Redesigning a nanobody against a YcgL domain protein

A greasy patch with charged edges is an awkward thing to bind. The target here, the YcgL domain-containing protein OPDIPICF_02519 from a BD1-7 clade bacterium, offers the binder a helix lined with alanine and leucine, methionines close by, and a scatter of acidic and basic residues around them. A binder has to cover the nonpolar surface snugly while giving the charges suitable partners. The binder is a nanobody, a single antibody domain that makes most of its contacts through three loops, CDR1 to CDR3.

Whether a substitution helped or hurt binding was computed, as were the structures, and no experiment has checked either.

Target sequence: MKKDMNSKLLCSVYRSASREGMYLYVKTSDELSKVPDALISLLGQPELVMKFLVVPEKSVARVTGQAVMDAIEEKGFYLQMPLVEDDDMADIAQKNSKLNKLA

Starting nanobody sequence: QVKLQQSGGGLVQPGGSLRLSCAASESFSPIALLGWYRQAPGNQRELVATILDEDLRYYADSVKGRFTISRDNAKNTVYLQMNNLEPGDTAVYYCNLIILSLPSGGPNYWGQGTQVTVSS

The predicted pose of the binder on its target:
Amino acid sequence: MKKDMNSKLLCSVYRSASREGMYLYVKTSDELSKVPDALISLLGQPELVMKFLVVPEKSVARVTGQAVMDAIEEKGFYLQMPLVEDDDMADIAQKNSKLNKLA
Amino acid sequence: QVKLQQSGGGLVQPGGSLRLSCAASESFSPIALLGWYRQAPGNQRELVATILDEDLRYYADSVKGRFTISRDNAKNTVYLQMNNLEPGDTAVYYCNLIILSLPSGGPNYWGQGTQVTVSS
Repeated sequence: MKKDMNSKLLCSVYRSASREGMYLYVKTSDELSKVPDALISLLGQPELVMKFLVVPEKSVARVTGQAVMDAIEEKGFYLQMPLVEDDDMADIAQKNSKLNKLA
Repeated sequence: QVKLQQSGGGLVQPGGSLRLSCAASESFSPIALLGWYRQAPGNQRELVATILDEDLRYYADSVKGRFTISRDNAKNTVYLQMNNLEPGDTAVYYCNLIILSLPSGGPNYWGQGTQVTVSS
């Protein structure tokens, strides 16, 4: 997989008014212009909460900067979904795995 | 390649109800945005309703309180329940699927359209 160049990308981050933990990352110069209208409508009135410079090797929330830059180049945006973790089920599965050597 | 097959629609009197269905040929992806659009003759296609999951839905102001979007993941189907229909609801209705997953750009899929006519 070819890594994007050593470029940096100035990103704007919008918070969803509709669901906590949902964030939309875009190229600052594009604002929301490359985001599907259905997604903008679903997010409510997305609120700009920060701008920052994304670099490939630095983590952005739960992914690499490269992943964010790739998504923006390809689709015009990166959507961070809220974590839907089944922590209780994961905990139970991990305990059972130790006893039963489940992979 | 996902295909969207629409059903429902037809002619109804004002105040009546219709239910539109849109079945996908494959299981919905884990992150799929489903919606309904409509287009009356001479107008641009407009968003009517969209759904991400059972807790996150959007409705255009013109249909709020009358239309309900829902999805049944087991049947790979999205629905639009339309109540208290008005002549202004007359249009061809299209279902829409946008796949939001990474890393590739999600395809934008459309159903074939179904006519809804509300006539007094």

Residues are numbered sequentially along each chain shown. In the starting model, binder residues Leu33, Leu47, Thr50, Leu52, Leu56 and Tyr58 cover the target's helix around Ala38 and Leu42. Binder Asp53 forms a salt bridge with target Arg19, and binder Tyr37 hydrogen-bonds to target Asp37. Each variant below is compared with the working design, meaning the best one so far.

1. The first variant was Leu33Ile + Leu52Gln + Leu56Ile + Gly106Ser. In CDR1, Leu33 sat against target Ala38 and Leu39. In CDR2, Leu52 met Leu42 and Met81, while Leu56 covered Arg19, Met22 and Leu42. Gly106, in CDR3, only grazed Lys75. The thing to know about this combination is that it was predicted to weaken the interaction with the target, and by a large margin. The model gave no reliable placement, so the new contacts can't be read. Polar Gln52 probably suits a nonpolar neighborhood poorly, but the four changes can't be separated. The working design stayed as it was.

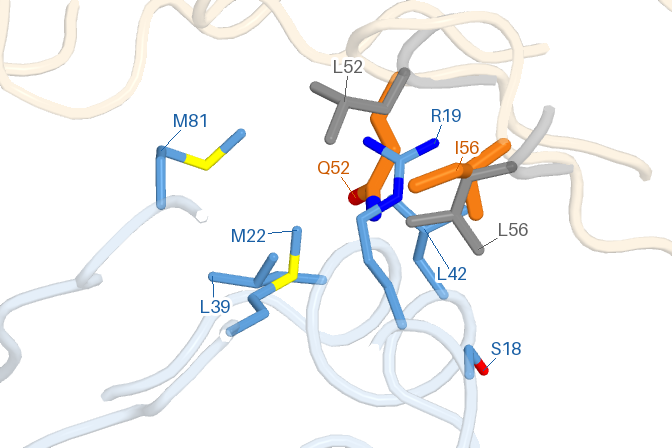
Leu56Ile and Leu52Gln placed on the earlier design's pose, with the old side chains in gray, the new ones in orange and target residues including Arg19, Met22, Leu42 and Met81 in blue. The close-ups each come from a single predicted structure, whose polar contacts are dashed; a bond that most other predictions lack is treated as absent in the text.

2. Next came Ile31Thr alone, in CDR1, where Ile31 rested on target Met81. Once evaluated, this binder was predicted to bind about as strongly as the working design. Thr31 kept the contact with Met81, perhaps because it still has a methyl group to offer. The substitution was not carried forward.

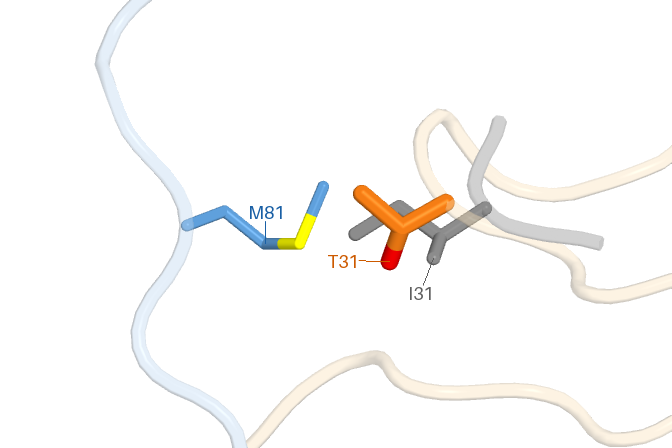
Ile31Thr beside target Met81.

3. This variant combined Thr50Ser + Asp55Trp + Ile98Ser + Gly106His. Thr50 touched target Ala38 and Leu42. The other three made only light contacts: Asp55 with Arg19, Ile98 with Pro36 and Gly106 with Lys75. Following these changes, the binder was expected to bind the target less tightly. No trustworthy pose came with that prediction. Losing nonpolar surface at positions 50 and 98 may have contributed, though nothing here isolates it. The working design was unchanged.

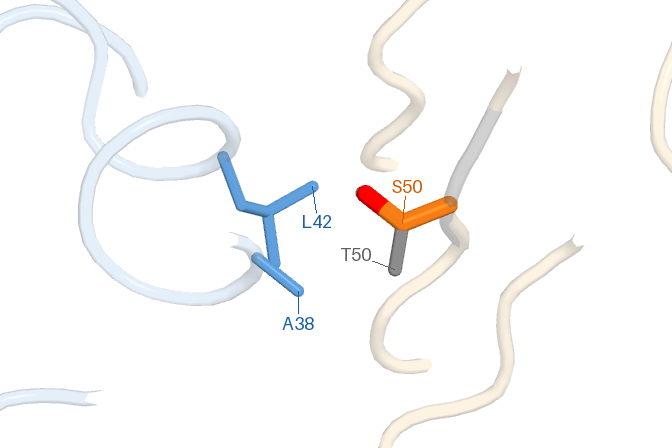
Thr50Ser placed on the earlier design's pose, near target Ala38 and Leu42.

4. Here the edits were Leu33Tyr + Thr50Ser + Asp53Gln + Leu56Val. Leu33 covered target Ala38 and Leu39, Thr50 touched Ala38 and Leu42, Asp53 held its salt bridge with Arg19, and Leu56 lay over Arg19, Met22 and Leu42. By the model's reckoning, this variant was a much weaker binder than the working design. The new arrangement could not be resolved with confidence. Gln53 is neutral, so it cannot keep a salt bridge with Arg19, which is one likely cost among several possible ones. None of the four was kept.

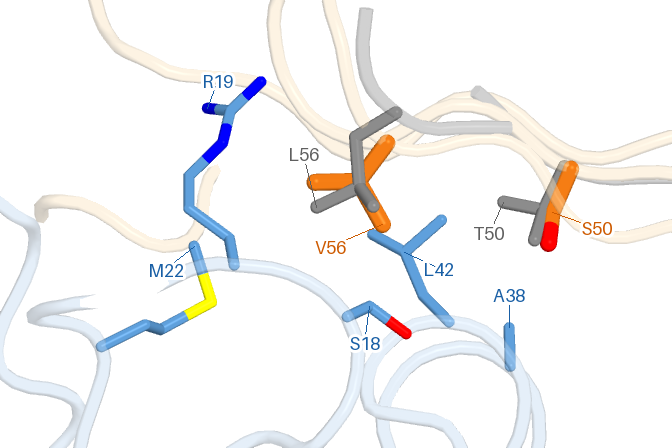
Leu56Val and Thr50Ser placed on the earlier design's pose, near target Arg19, Met22, Ala38 and Leu42.

5. A single substitution followed in CDR3: Ile99Pro. Ile99 had no lasting contact with the target. Here the change was predicted to raise binding. Pro99 came only lightly against target Lys75, which hardly explains the gain. Proline restricts the backbone, so a steadier loop is one possibility. Ile99Pro became part of the working design.

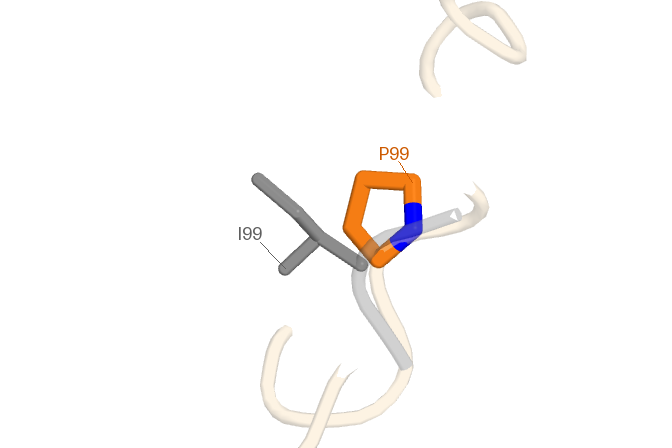
Ile99Pro in CDR3, with no target residue close enough to be drawn.

6. On that new background came Asp55Ser + Leu56Ala + Ser104Pro + Gly105Leu. Asp55 skimmed target Arg19, Leu56 covered Arg19 and Leu42, Ser104 brushed Glu74 and Lys75, and Gly105 had no stable contact. The thing to know about this set is that it was predicted to weaken the interaction with the target. Yet the model showed new contacts. Ser55 hydrogen-bonded to Arg19 through both backbone and side chain, Leu105 reached Ala71 and Lys75 while its backbone bonded to Glu74, and Leu52 gained Met22. Ala56 still met Arg19 and Leu42, and Pro104 only skimmed Glu74. The smaller Ala56 may cover less nonpolar surface, but the contacts don't settle the matter. The set was dropped.

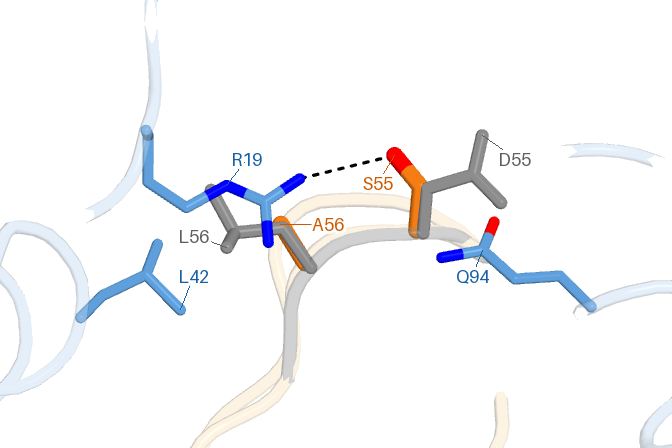
Leu56Ala and Asp55Ser, with the old binder laid onto the new pose, near target Arg19, Leu42 and Gln94.

7. The next variant was Leu52Phe + Leu56Pro + Arg57Lys + Gly105Ser. Leu52 touched target Leu42 and Met81, Leu56 covered Arg19 and Leu42, Arg57 grazed Leu42, and Gly105 had no steady partner. Once evaluated, this binder was predicted to bind far more weakly than the working design. The whole pose changed. Phe52 met Arg19 and Leu42, Pro56 lost its stable contacts, and Lys57 came near the like-charged Arg19. Ser105 hydrogen-bonded to Lys75 through backbone and side chain. The nonpolar contact lost at position 56 is a plausible part of the cost. The working design stood.

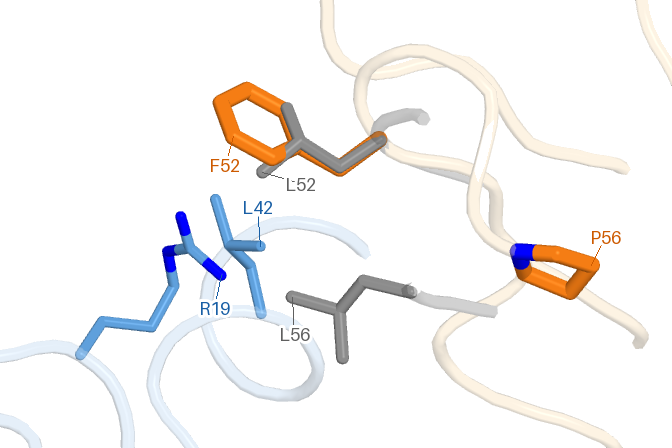
Leu52Phe and Leu56Pro, with the old binder laid onto the new pose, near target Arg19 and Leu42.

8. This one joined Thr50Ile + Tyr58Ser + Pro99Gln + Leu102Trp. Thr50 touched target Ala38 and Leu42, Tyr58 lay against Ser41 and Leu42, and both Pro99 and Leu102 brushed Lys75. Following these edits, the binder was expected to bind the target much less tightly. The model could not place it dependably. Serine lacks the aromatic ring that Tyr58 laid on the helix, a likely loss, but the blame cannot be divided. Nothing was carried forward.

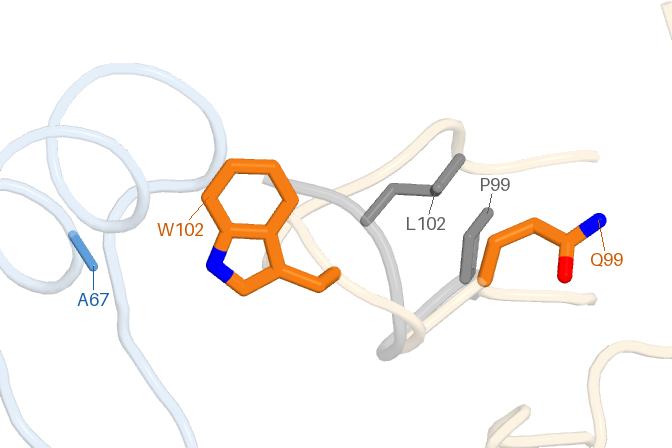
Leu102Trp and Pro99Gln placed on the earlier design's pose, near target Ala67.

9. Leu52Ala tested one CDR2 position by itself. Leu52 sat on target Leu42 and Met81. By the model's reckoning, the variant was a weaker binder than the working design. Ala52 only skimmed the same two residues, and Thr50 lost Ala38, although Leu56 picked up Met22. Alanine's small side chain probably leaves nonpolar surface uncovered. Leu52 stayed.

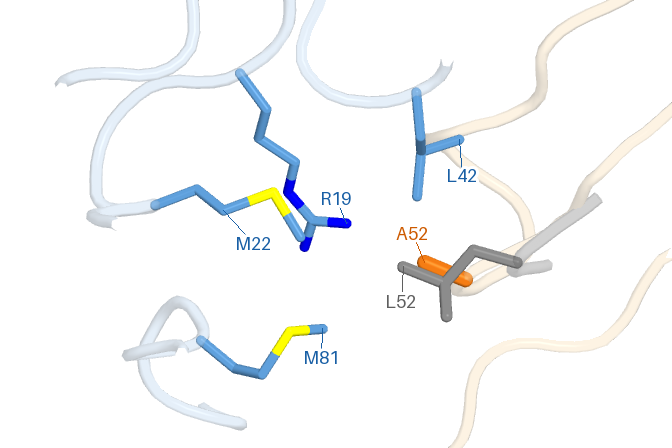
Leu52Ala near target Arg19, Met22, Leu42 and Met81.

10. Leu100Trp, also alone, changed a CDR3 residue that rested on target Phe77 and Leu79. Here the substitution was predicted to lower binding sharply. Trp100 still met both residues, while Leu56 exchanged its contact with Arg19 for one with Met22. Those contacts don't account for so large a drop, though tryptophan's extra bulk may fit badly. Leu100 was retained.

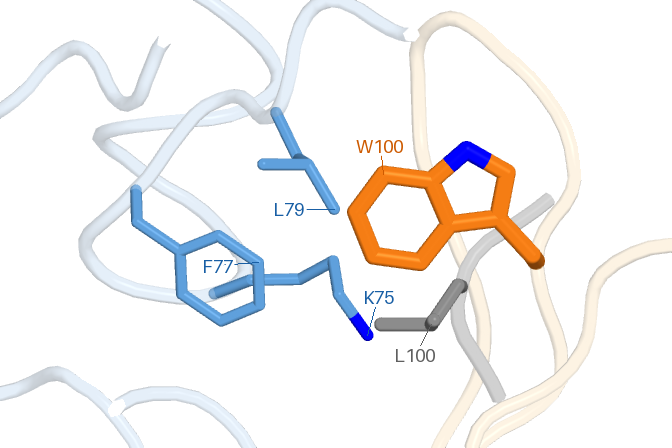
Leu100Trp near target Lys75, Phe77 and Leu79.

11. Four substitutions came together here: Leu52Val + Leu56Asp + Tyr58Phe + Leu100Gln. Leu52 touched target Leu42 and Met81, Leu56 covered Arg19 and Leu42, Tyr58 lay on Ser41 and Leu42, and Leu100 met Phe77 and Leu79. The thing to know about this group is that it was predicted to weaken the interaction with the target severely. Its pose was too uncertain to interpret. Putting charged Asp56 and polar Gln100 where leucines had met nonpolar residues is a probable problem, but neither was tested alone here. The working design was kept.

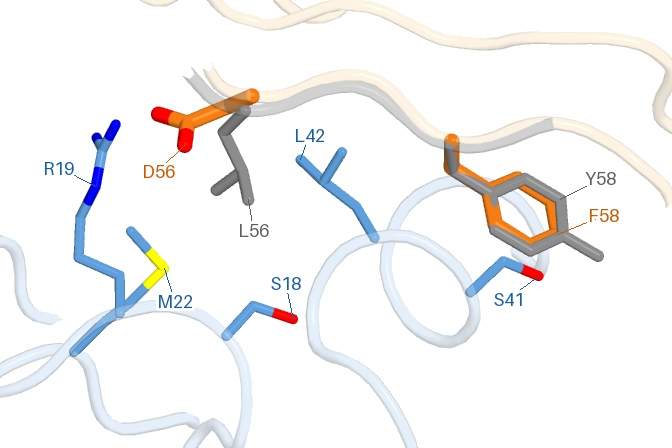
Leu56Asp and Tyr58Phe placed on the earlier design's pose, near target Arg19, Met22, Ser41 and Leu42.

12. The next set was Ile31Leu + Arg57Lys + Leu102His + Gly106Arg. In the working design's model, Ile31 no longer had a steady contact, Arg57 grazed target Leu42, Leu102 brushed Lys75, and Gly106 touched nothing stably. Once evaluated, this binder was predicted to bind more strongly than the working design. Leu31 now rested on Met81, and His102 lay against Asp70, Ala71 and Glu74, with a hydrogen bond to Glu74. Ser104 also bonded to Glu74 through backbone and side chain, and Leu56 gained Met22. Lys57 still only grazed Leu42, and Arg106 had no stable partner. A polar histidine plausibly suits this acidic spot better than leucine, though the gain belongs to the set. All four were carried forward.

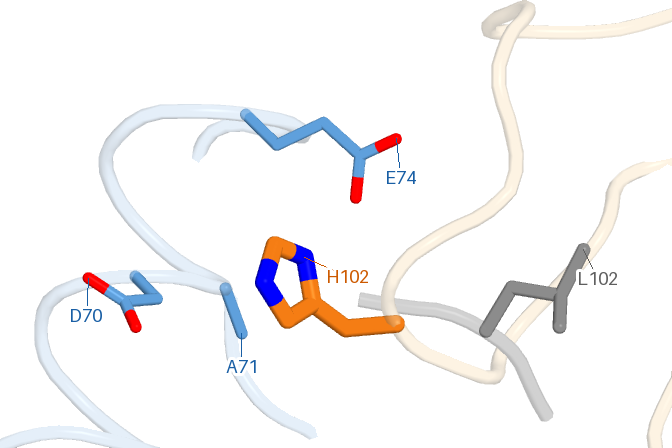
Leu102His near target Asp70, Ala71 and Glu74.

13. Pro30Ser + Ala32Asp + Gly105Pro + Asn108Glu came next. Only Gly105 had a steady contact, a backbone hydrogen bond to target Glu74. Following these changes, the binder was expected to bind the target more tightly. None of the new residues held a stable contact, and the bond from position 105 was gone. Elsewhere, Leu100 reached Leu39 and the backbone of Ser101 bonded to Lys75. Any benefit therefore seems indirect, and the contacts don't show which edit produced it. All four joined the working design.

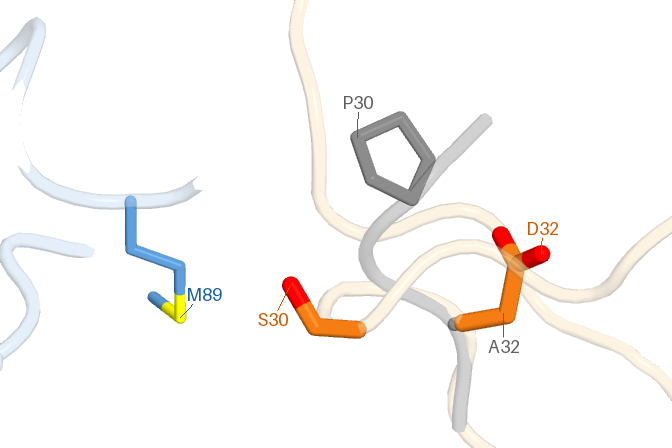
Pro30Ser and Ala32Asp, with the old binder laid onto the new pose, near target Met89.

14. This variant carried Leu33Ala + Asp55Tyr + Ile98Leu + Ser101Val. Leu33 covered target Ala38 and Leu39, Asp55 skimmed Arg19, Ile98 sat on Pro36, and Ser101 made its backbone bond to Lys75. By the model's reckoning, it was a much weaker binder than the working design. Ala33 only grazed Leu42, Tyr55 skimmed Arg19 and Gln94, and Val101 merely brushed Lys75, while Leu98 kept Pro36. Leu47 lost Ala38, Leu52 lost Leu42, and Pro99 lost a backbone bond to Lys75. The small Ala33 probably covers the helix poorly, but the edits were not separated. They were all set aside.

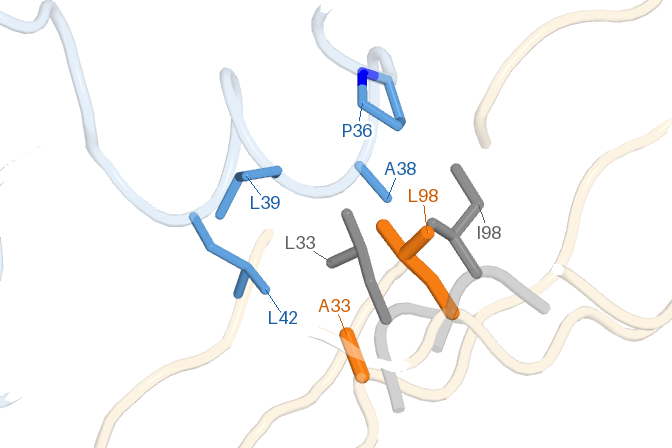
Ile98Leu and Leu33Ala near target Pro36, Ala38, Leu39 and Leu42.

15. Leu56Tyr revisited the CDR2 leucine alone. Leu56 now covered target Ser18, Arg19, Met22 and Leu42. Here the substitution was predicted to lower binding by a wide margin. Tyr56 kept all four contacts and added hydrogen bonds to Ser16, Ser18 and the backbone of Leu42. Meanwhile, Ser104 lost its side-chain bonds to Glu74 and Lys75. The larger tyrosine may have disturbed the fit, though the contacts alone don't prove it. Leu56 remained.

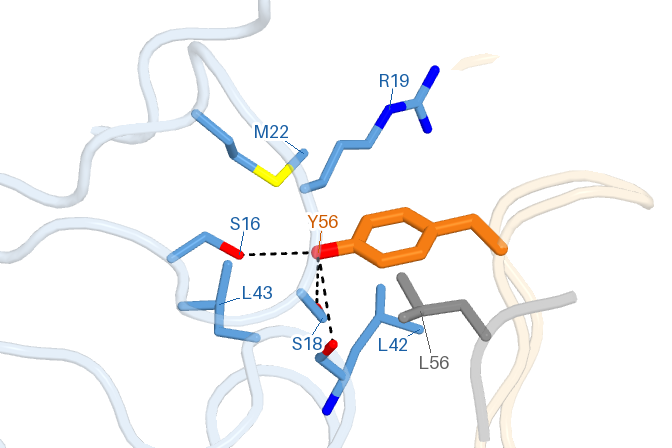
Leu56Tyr near target Ser16, Ser18, Arg19, Met22, Leu42 and Leu43.

16. Lys57Arg reversed an earlier CDR2 change. Lys57 only grazed target Leu42. The thing to know about this substitution is that it was predicted to leave the interaction with the target about the same. Arg57 made the same light contact, and both side chains are long and positively charged, which probably explains the match. Lys57 was kept.

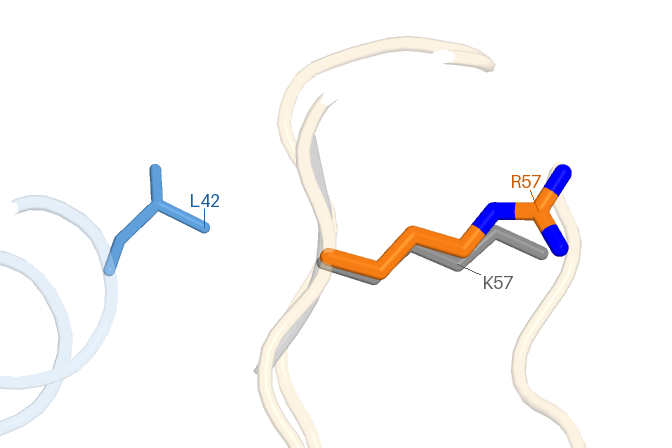
Lys57Arg near target Leu42.

17. Pro103Leu changed a CDR3 residue that lightly touched target Glu74. Once evaluated, this binder was predicted to bind more weakly than the working design. Leu103 had no steady contact. Around it, Ser101 lost its backbone bond to Lys75, and His102 gained Tyr78 but lost Asp70 and its hydrogen bond to Glu74. Leucine restricts the backbone less than proline, so the loop may have shifted. Pro103 stayed.

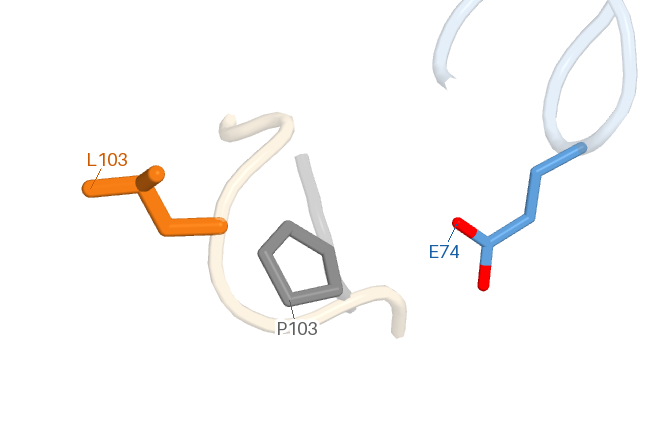
Pro103Leu near target Glu74.

The overall best was the design reached with variant 13. It combines Ile99Pro, Ile31Leu + Arg57Lys + Leu102His + Gly106Arg, and Pro30Ser + Ala32Asp + Gly105Pro + Asn108Glu, and it was predicted to bind far more strongly than the starting nanobody.

Final nanobody sequence: QVKLQQSGGGLVQPGGSLRLSCAASESFSSLDLLGWYRQAPGNQRELVATILDEDLKYYADSVKGRFTISRDNAKNTVYLQMNNLEPGDTAVYYCNLIPLSHPSPRPEYWGQGTQVTVSS

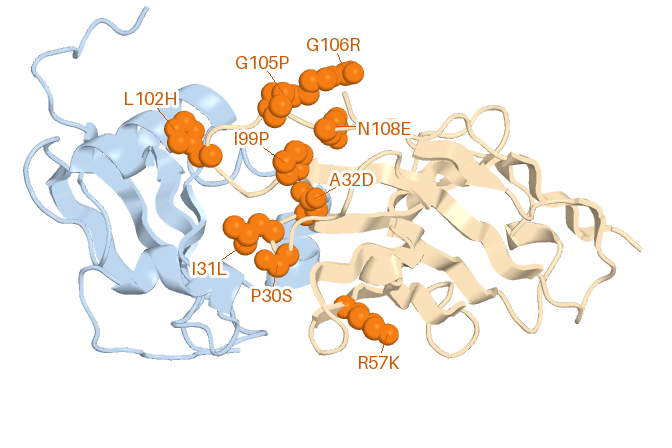
The whole final complex, with the target in pale blue, the binder in pale orange and the side chains that differ from the start as orange spheres.

What does this target want from a binder? The predictions favor well-fitted nonpolar side chains over the helix around Ala38, Leu39 and Leu42. Leucine at binder positions 52, 56 and 100 has the clearest support, since Leu52Ala, Leu56Tyr and Leu100Trp each lowered predicted binding alone. Keeping Leu33, Thr50 and Tyr58 also looks sensible, but their replacements were tried only in groups. Position 31 seems more tolerant: threonine made little difference, and leucine arrived in a favorable set.

At the charged edges, the models favor an acidic Asp53 facing target Arg19, and His102 with Ser104 facing Glu74, though none of these was isolated. Position 57 accepts lysine or arginine about equally. In CDR3, proline at 99 and 103 is supported by single substitutions, perhaps because it shapes the loop.

The things to avoid are shrinking Leu52, enlarging Leu56 or Leu100, and, more tentatively, placing polar or charged groups against the greasy patch. Extra contacts are not a reliable guide either: Leu56Tyr gained hydrogen bonds and was still predicted to bind far more weakly.